Designing a minibinder against TsaE

A leucine stands out among the glycines of a short loop in TsaE, the tRNA threonylcarbamoyladenosine biosynthesis protein from Verrucomicrobiaceae that is the target here. The binder is a helical protein of 94 residues. All structures and binding outcomes below come from computation, and none has been measured experimentally.

Target sequence: MSFLPNPNEPLSLASIDATRAAAAELAATLKDGDVVALIGTLGAGKTHFSAGLIAALGSDQHASSPTFSLVNVYRDTTPRVSHFDFYRINSEHELLDLGWDDYLDEGGVVIVEWANKFPSMMPPNTQWFELRPVDDSTREIQRLDTAPEAFTDHD

Starting binder: QNVIDRLLEAMRDFLIEKGYFKGSDETEDAIALYRLAEMIMEREDFEGFLPDREDRLILLEKVRDVLEEEVEKGNKMAKVYLAIIEDQIEELRN

The leucine is the target's Leu42, and its loop leads into a helix bearing Lys46, Thr47 and His48. The binder's second helix lies across this region and extends toward Phe68, Tyr87 and Arg88, while its fourth helix meets the target loop from Pro133 to Asp136. Each trial mutates the incumbent, the best binder so far.

1. E38L, in the second helix, sharply reduces predicted binding. The binder's Glu38 rests against the target's Leu42, close to the like charges of Asp85 and Glu113, so a neutral side chain might seem a relief. Yet the leucine variant cannot be placed reliably on the target. Perhaps this spot, beside a polar loop, needs a side chain that can accept hydrogen bonds.

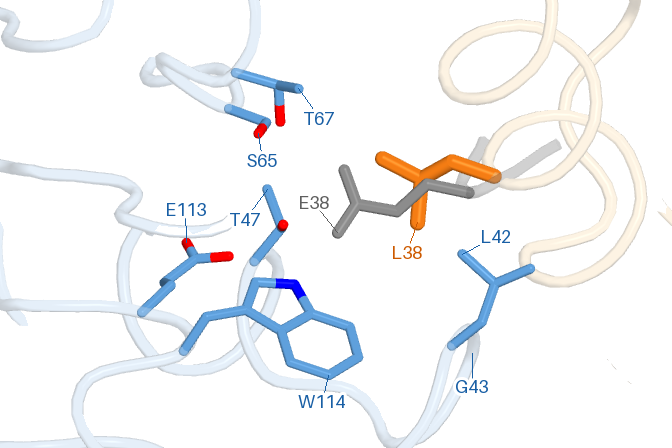
E38L, with the old side chain in gray, the new one in orange and target residues, including Leu42, Thr47 and Glu113, in blue. Each close-up shows one of several predicted models, with close polar atoms joined by dashes; the text follows the consensus of the predictions, so the two can differ.

2. With Y81I, in the fourth helix, the modelled interaction gets much weaker. The binder's Tyr81 lies against the target's Leu42 and hydrogen-bonds to its backbone and to Thr41. Isoleucine is shorter and has no hydroxyl, which probably explains why no dependable complex emerges.

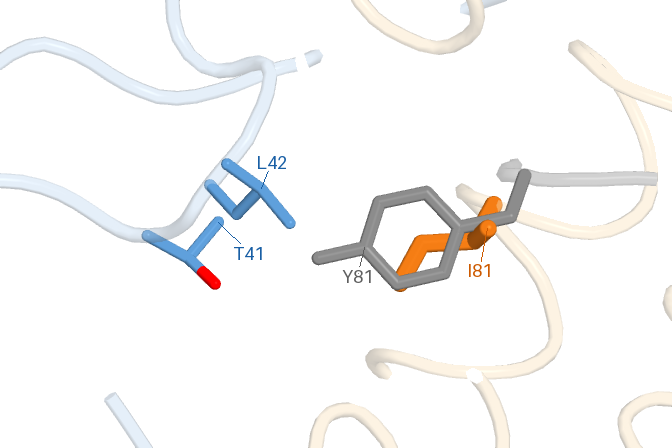
Y81I beside the target's Thr41 and Leu42.

3. M41A lowers predicted binding. The binder's Met41, in the second helix, covers part of the target's Leu42 and hydrogen-bonds through its backbone to Arg139. The alanine variant's placement is uncertain, but since alanine retains the backbone, lost nonpolar surface is the likelier cause.

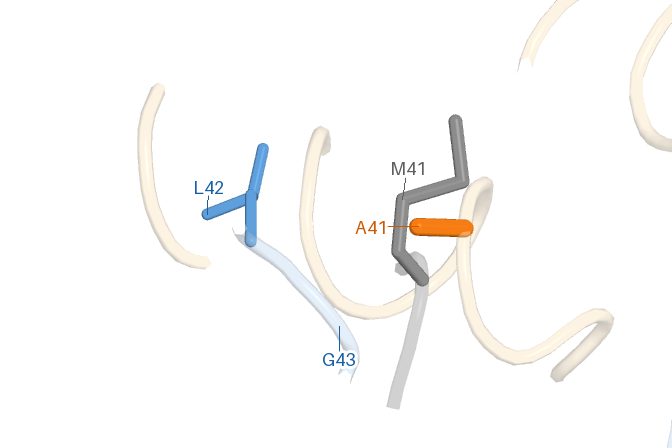
M41A near the target's Leu42 and Gly43.

4. M77H also weakens the modelled interaction. In the fourth helix, the binder's Met77 leans on the target's Pro133, and with histidine there the binder finds no well-defined position. A flexible, nonpolar side chain presumably suits the proline ring better than a polar one.

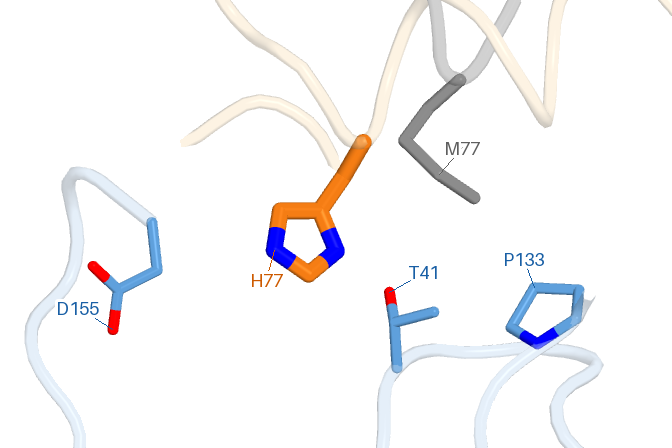
M77H with the target's Thr41, Pro133 and Asp155.

5. E44I improves predicted binding and gives a new incumbent. In the loop after the second helix, the binder's Glu44 only grazes the target's Thr47 and His48, whereas isoleucine settles against both, plausibly burying the threonine methyl and the histidine ring. Elsewhere, the binder's Arg35 forms a salt bridge with Asp85, Ala37 meets Leu42 and Met39 meets Pro66. These shifts come with some losses: the binder's Asn2 releases Asp153, and Val80 leaves Pro133 and Val134.

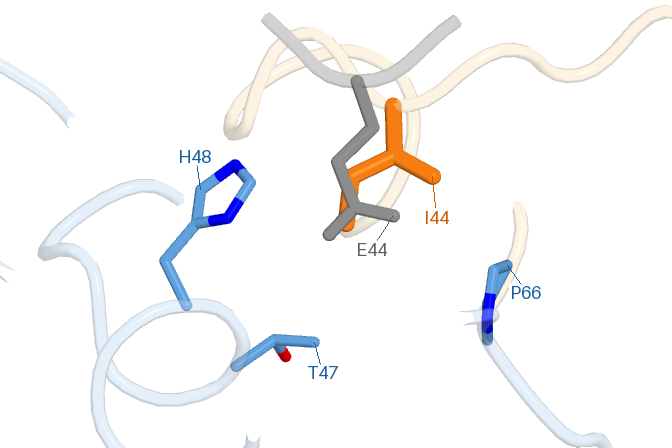
E44I with the target's Thr47, His48 and Pro66.

6. Predicted binding falls with I84Y, in the fourth helix. Tyrosine lies against the target's Asp136 just as isoleucine does, so the local contact does not explain the result. The larger ring may shift the whole binder: its Ile31, Tyr34 and Ala37 lose their packing against Arg88, Trp114 and Leu42 respectively, although its Ile4 and Glu38 find new partners.

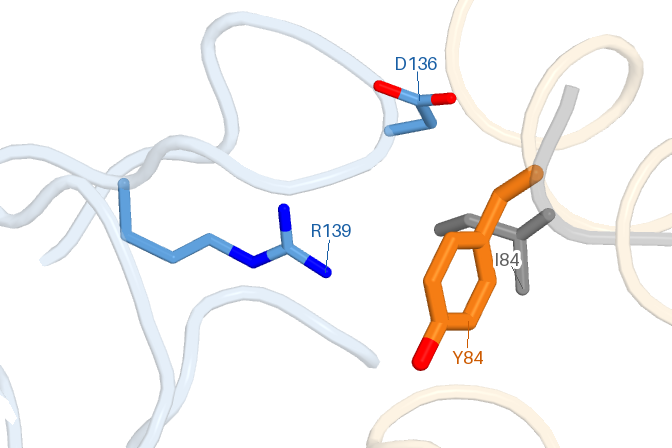
I84Y beside the target's Asp136 and Arg139.

7. I31Y makes the modelled interaction stronger and is carried forward. In the incumbent, Ile31 of the second helix touches the target's Arg88, and tyrosine extends this contact to Tyr87. A broad ring is a natural partner for both an aromatic side chain and a flat guanidinium group. The binder's Arg35 also gains a salt bridge with Glu113, and its Glu38 moves away from Asp85, which may ease repulsion.

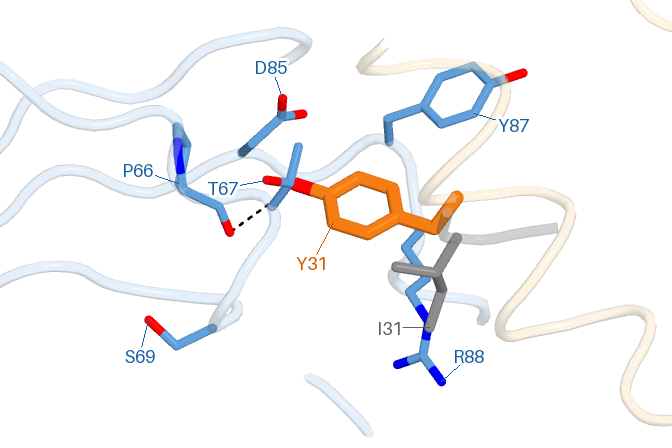
I31Y among target residues including Asp85, Tyr87 and Arg88.

8. Y34K reduces predicted binding. From the second helix, the binder's Tyr34 contacts the target's Leu42, Tyr87 and Trp114 and hydrogen-bonds to the tryptophan. Lysine still reaches the aromatic residues but gives up Leu42 and the hydrogen bond, and the binder's Tyr31 slips off Tyr87. The binder's Glu38 now bonds to Trp114, but this apparently cannot make up for a slim, charged chain replacing a ring.

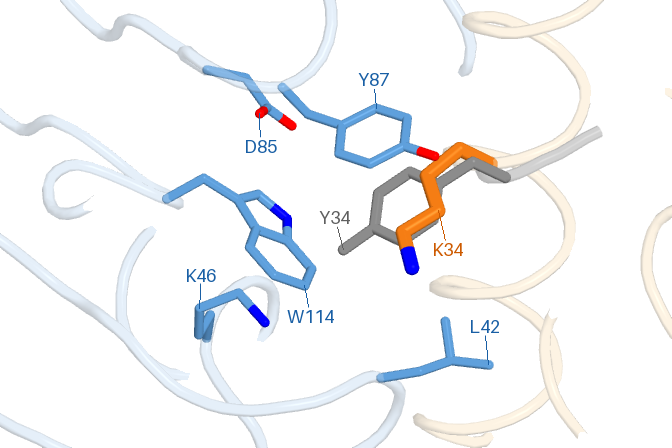
Y34K with target residues including Leu42, Tyr87 and Trp114.

9. E28F, R35K, E38D and A83K together strengthen the modelled interaction, and all four enter the incumbent. In the second helix, Phe28 trades a salt bridge with the target's Arg88 for aromatic packing on Phe68. Lys35 only brushes Thr47, where arginine made a hydrogen bond, and lacks the arginine's salt bridges to Asp85 and Glu113. Asp38 keeps the glutamate's contact with Leu42 and hydrogen bond to the Gly43 backbone, loses a salt bridge to Lys46, bonds to Thr47 and sits farther from Glu113. In the fourth helix, Lys83 touches Asp136 as alanine did. The binder's Phe49 also reaches Pro66. No single mutation can be credited with the gain.

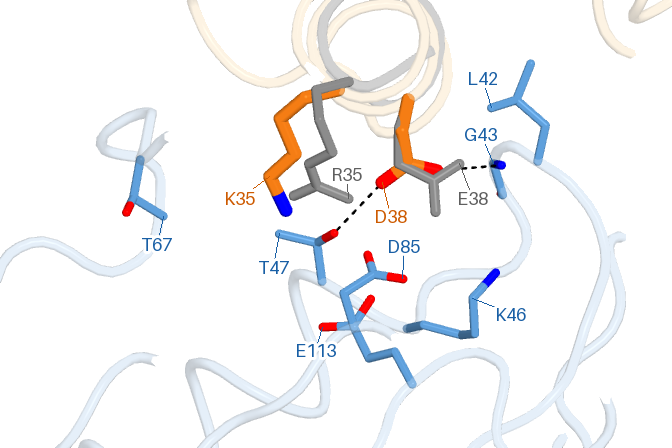
E38D and R35K with target residues including Gly43, Lys46, Thr47, Asp85 and Glu113.

10. I4V leaves predicted binding essentially unchanged, so the incumbent keeps Ile4. Both side chains reach the target's Leu42 from the first helix, and the extra carbon seems to matter little.

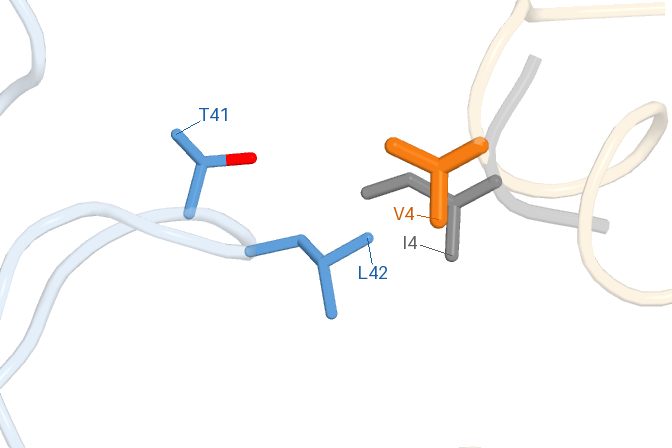
I4V near the target's Thr41 and Leu42.

11. Combining Y34F, E42Q, M77R and K83R makes the modelled interaction far weaker. The binder's Phe34 keeps the tyrosine's packing but cannot hydrogen-bond to the target's Trp114. The binder's Glu42, at the end of the second helix, bonds to the backbone of Gly45, Lys46, Thr47 and His48, and glutamine loses the Gly45 and Lys46 bonds despite adding one to the Thr47 side chain. Such a nest of amide groups typically holds a phosphate, so it probably prefers an anion. The binder's Arg77 hardly reaches Pro133, Arg83 stays on Asp136, and Asp38 loses its bond to Thr47. The missing carboxylate is a plausible cause, but the four effects cannot be separated.

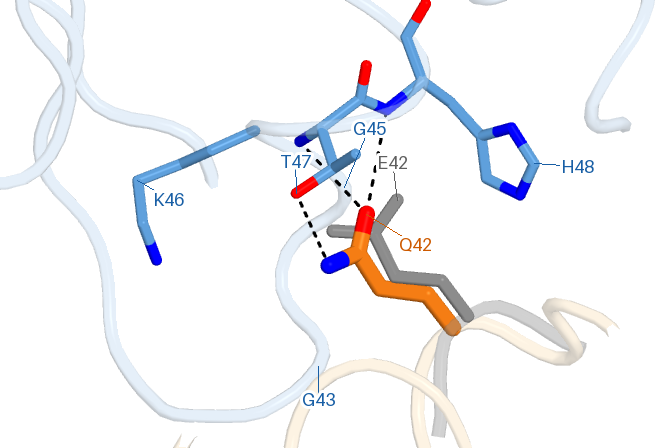
E42Q against the target's Gly43, Gly45, Lys46, Thr47 and His48.

12. I84K brings a large drop in predicted binding. Lysine might be expected to pair with the target's Asp136, against which the binder's Ile84 rests, but the complex is no longer modelled with confidence. Taken with the tyrosine result, this suggests that the position wants a compact nonpolar side chain.

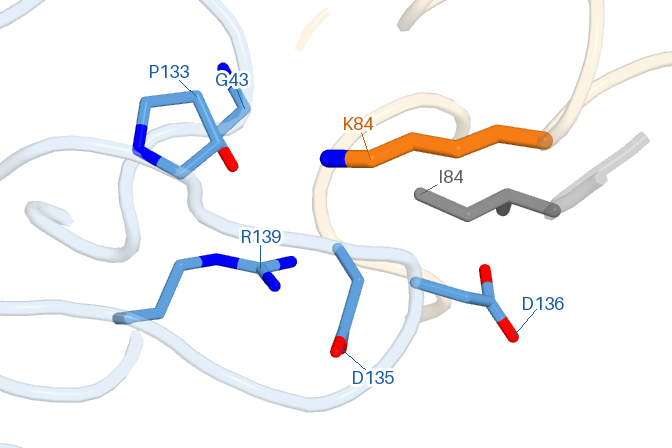
I84K among target residues including Asp135, Asp136 and Arg139.

13. Predicted binding improves with V80I, which joins the incumbent. The binder's Val80, in the fourth helix, touches the target's Asp135, and isoleucine keeps that contact while also reaching Pro133. The added carbon likely fills a small gap against the proline ring, though the binder's Phe49 loses touch with Pro66.

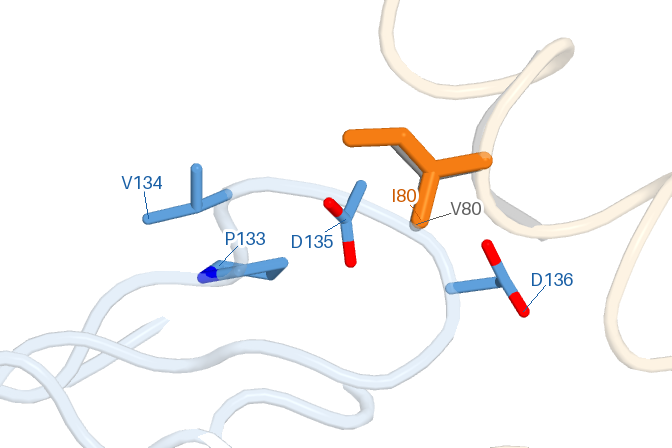
V80I along the target loop from Pro133 to Asp136.

14. T27S makes no appreciable difference to the modelled interaction and is not kept. At this spot in the second helix, threonine and serine alike only skim the target's Asn90, so there is little to gain or lose.

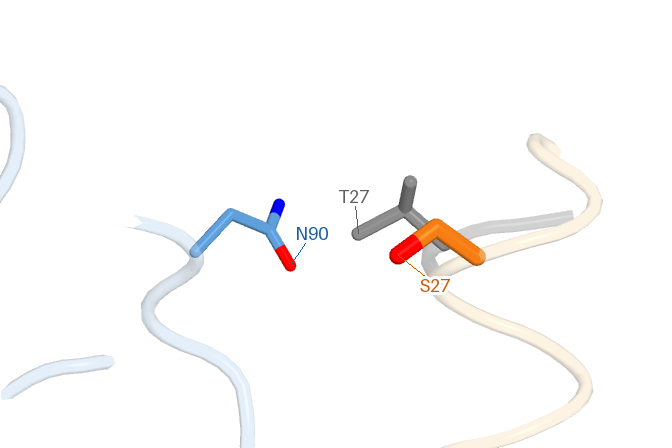
T27S near the target's Asn90.

15. With I85V, predicted binding holds steady and the incumbent stands. Neither side chain at this fourth-helix position makes lasting contact with the target. The binder's Leu7 comes away from Leu42, without evident cost.

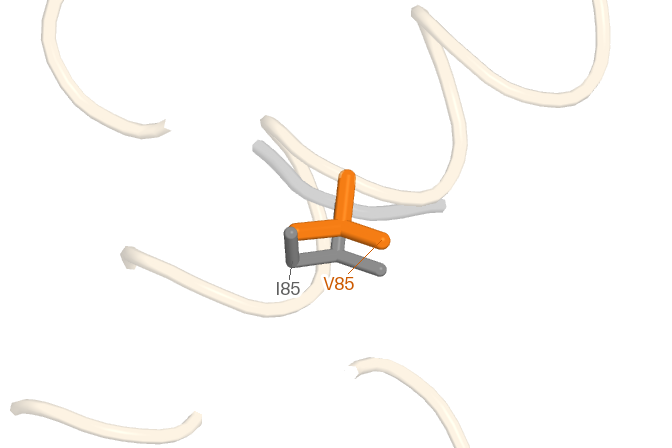
I85V, with no target residue near enough to be drawn.

16. K83A leaves the modelled interaction about level, and Lys83 stays. Alanine touches the target's Asp136 just as lysine does. This reversion isolates one mutation from trial 9 and suggests that the gain there came from the changes in the second helix.

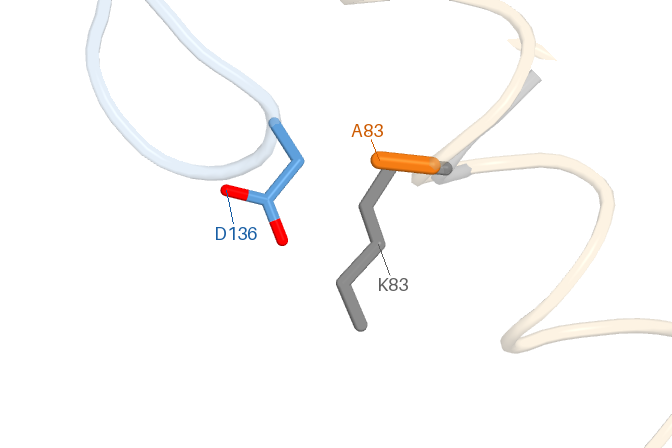
K83A beside the target's Asp136.

17. A32G, M41L, R43T and F49L jointly reduce predicted binding. The binder's Gly32 has little of alanine's contact with the target's Phe68, while Leu41 still meets Leu42. In the loop after the second helix, Thr43 loses the arginine's salt bridge and hydrogen bond to Asp136 and merely brushes Ile16 and His48. Leu49 keeps Phe68 and adds Pro66. Although the binder's Tyr31 gains a hydrogen bond to Asp85, its Leu7, Ala37 and Tyr81 all stop packing against Leu42. The lost salt bridge and looser hold on the leucine are reasonable suspects, but no mutation is isolated.

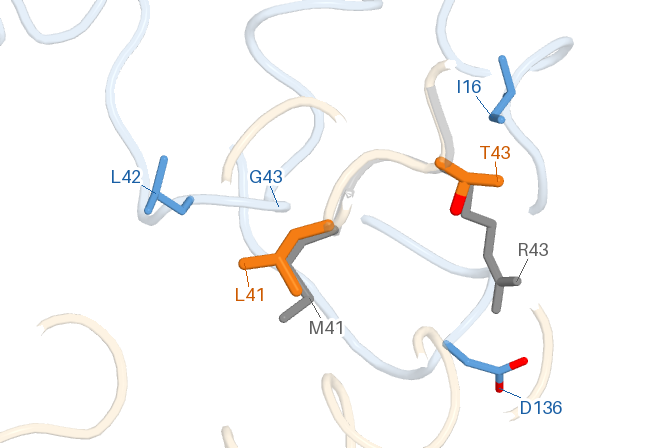
M41L and R43T with the target's Ile16, Leu42, Gly43 and Asp136.

The best design is the incumbent from trial 13, carrying E28F, I31Y, R35K, E38D, E44I, V80I and A83K. Its predicted binding is far stronger than that of the starting binder, and its interface is modelled with confidence. In this model the binder's Lys35 does pair with the target's Asp85, and Tyr31 lies against Phe68 and Arg88.

Final binder: QNVIDRLLEAMRDFLIEKGYFKGSDETFDAYALYKLADMIMERIDFEGFLPDREDRLILLEKVRDVLEEEVEKGNKMAKIYLKIIEDQIEELRN

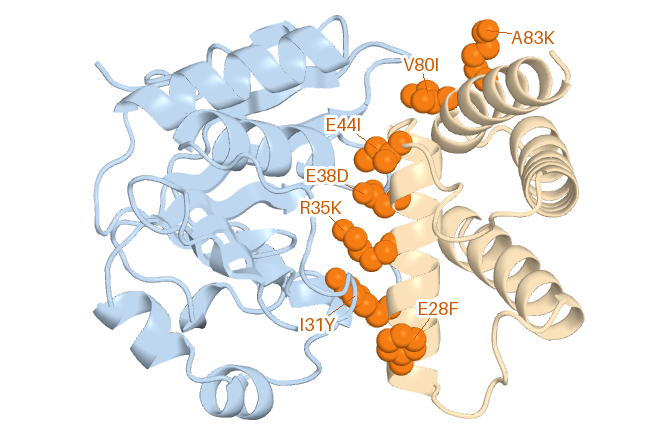
The final complex, with the target in pale blue, the binder in pale orange and side chains that differ from the start as orange spheres.

The predictions favor a binder that encloses the target's Leu42, with tyrosines at 34 and 81 supplying both packing and hydrogen bonds, and a substantial nonpolar side chain at 41. They favor carboxylates at binder positions 38 and 42, facing the backbone from Gly43 to His48, and Arg43 opposite Asp136, although the evidence for Glu42 and Arg43 comes only from combined mutations. Around this center, they prefer isoleucine at 44 against Thr47 and His48, tyrosine at 31 against Arg88, possibly phenylalanine at 28 against Phe68, and Met77, Ile80 and Ile84 along the Pro133 to Asp136 loop. Binder positions 4, 27, 83 and 85 tolerate the smaller residues tried. The changes to avoid, by these predictions, are leucine at 38, loss of either ring at 34 or 81, alanine at 41, polar residues at 77, and bulk or charge at 84, even with an opposite charge nearby on the target.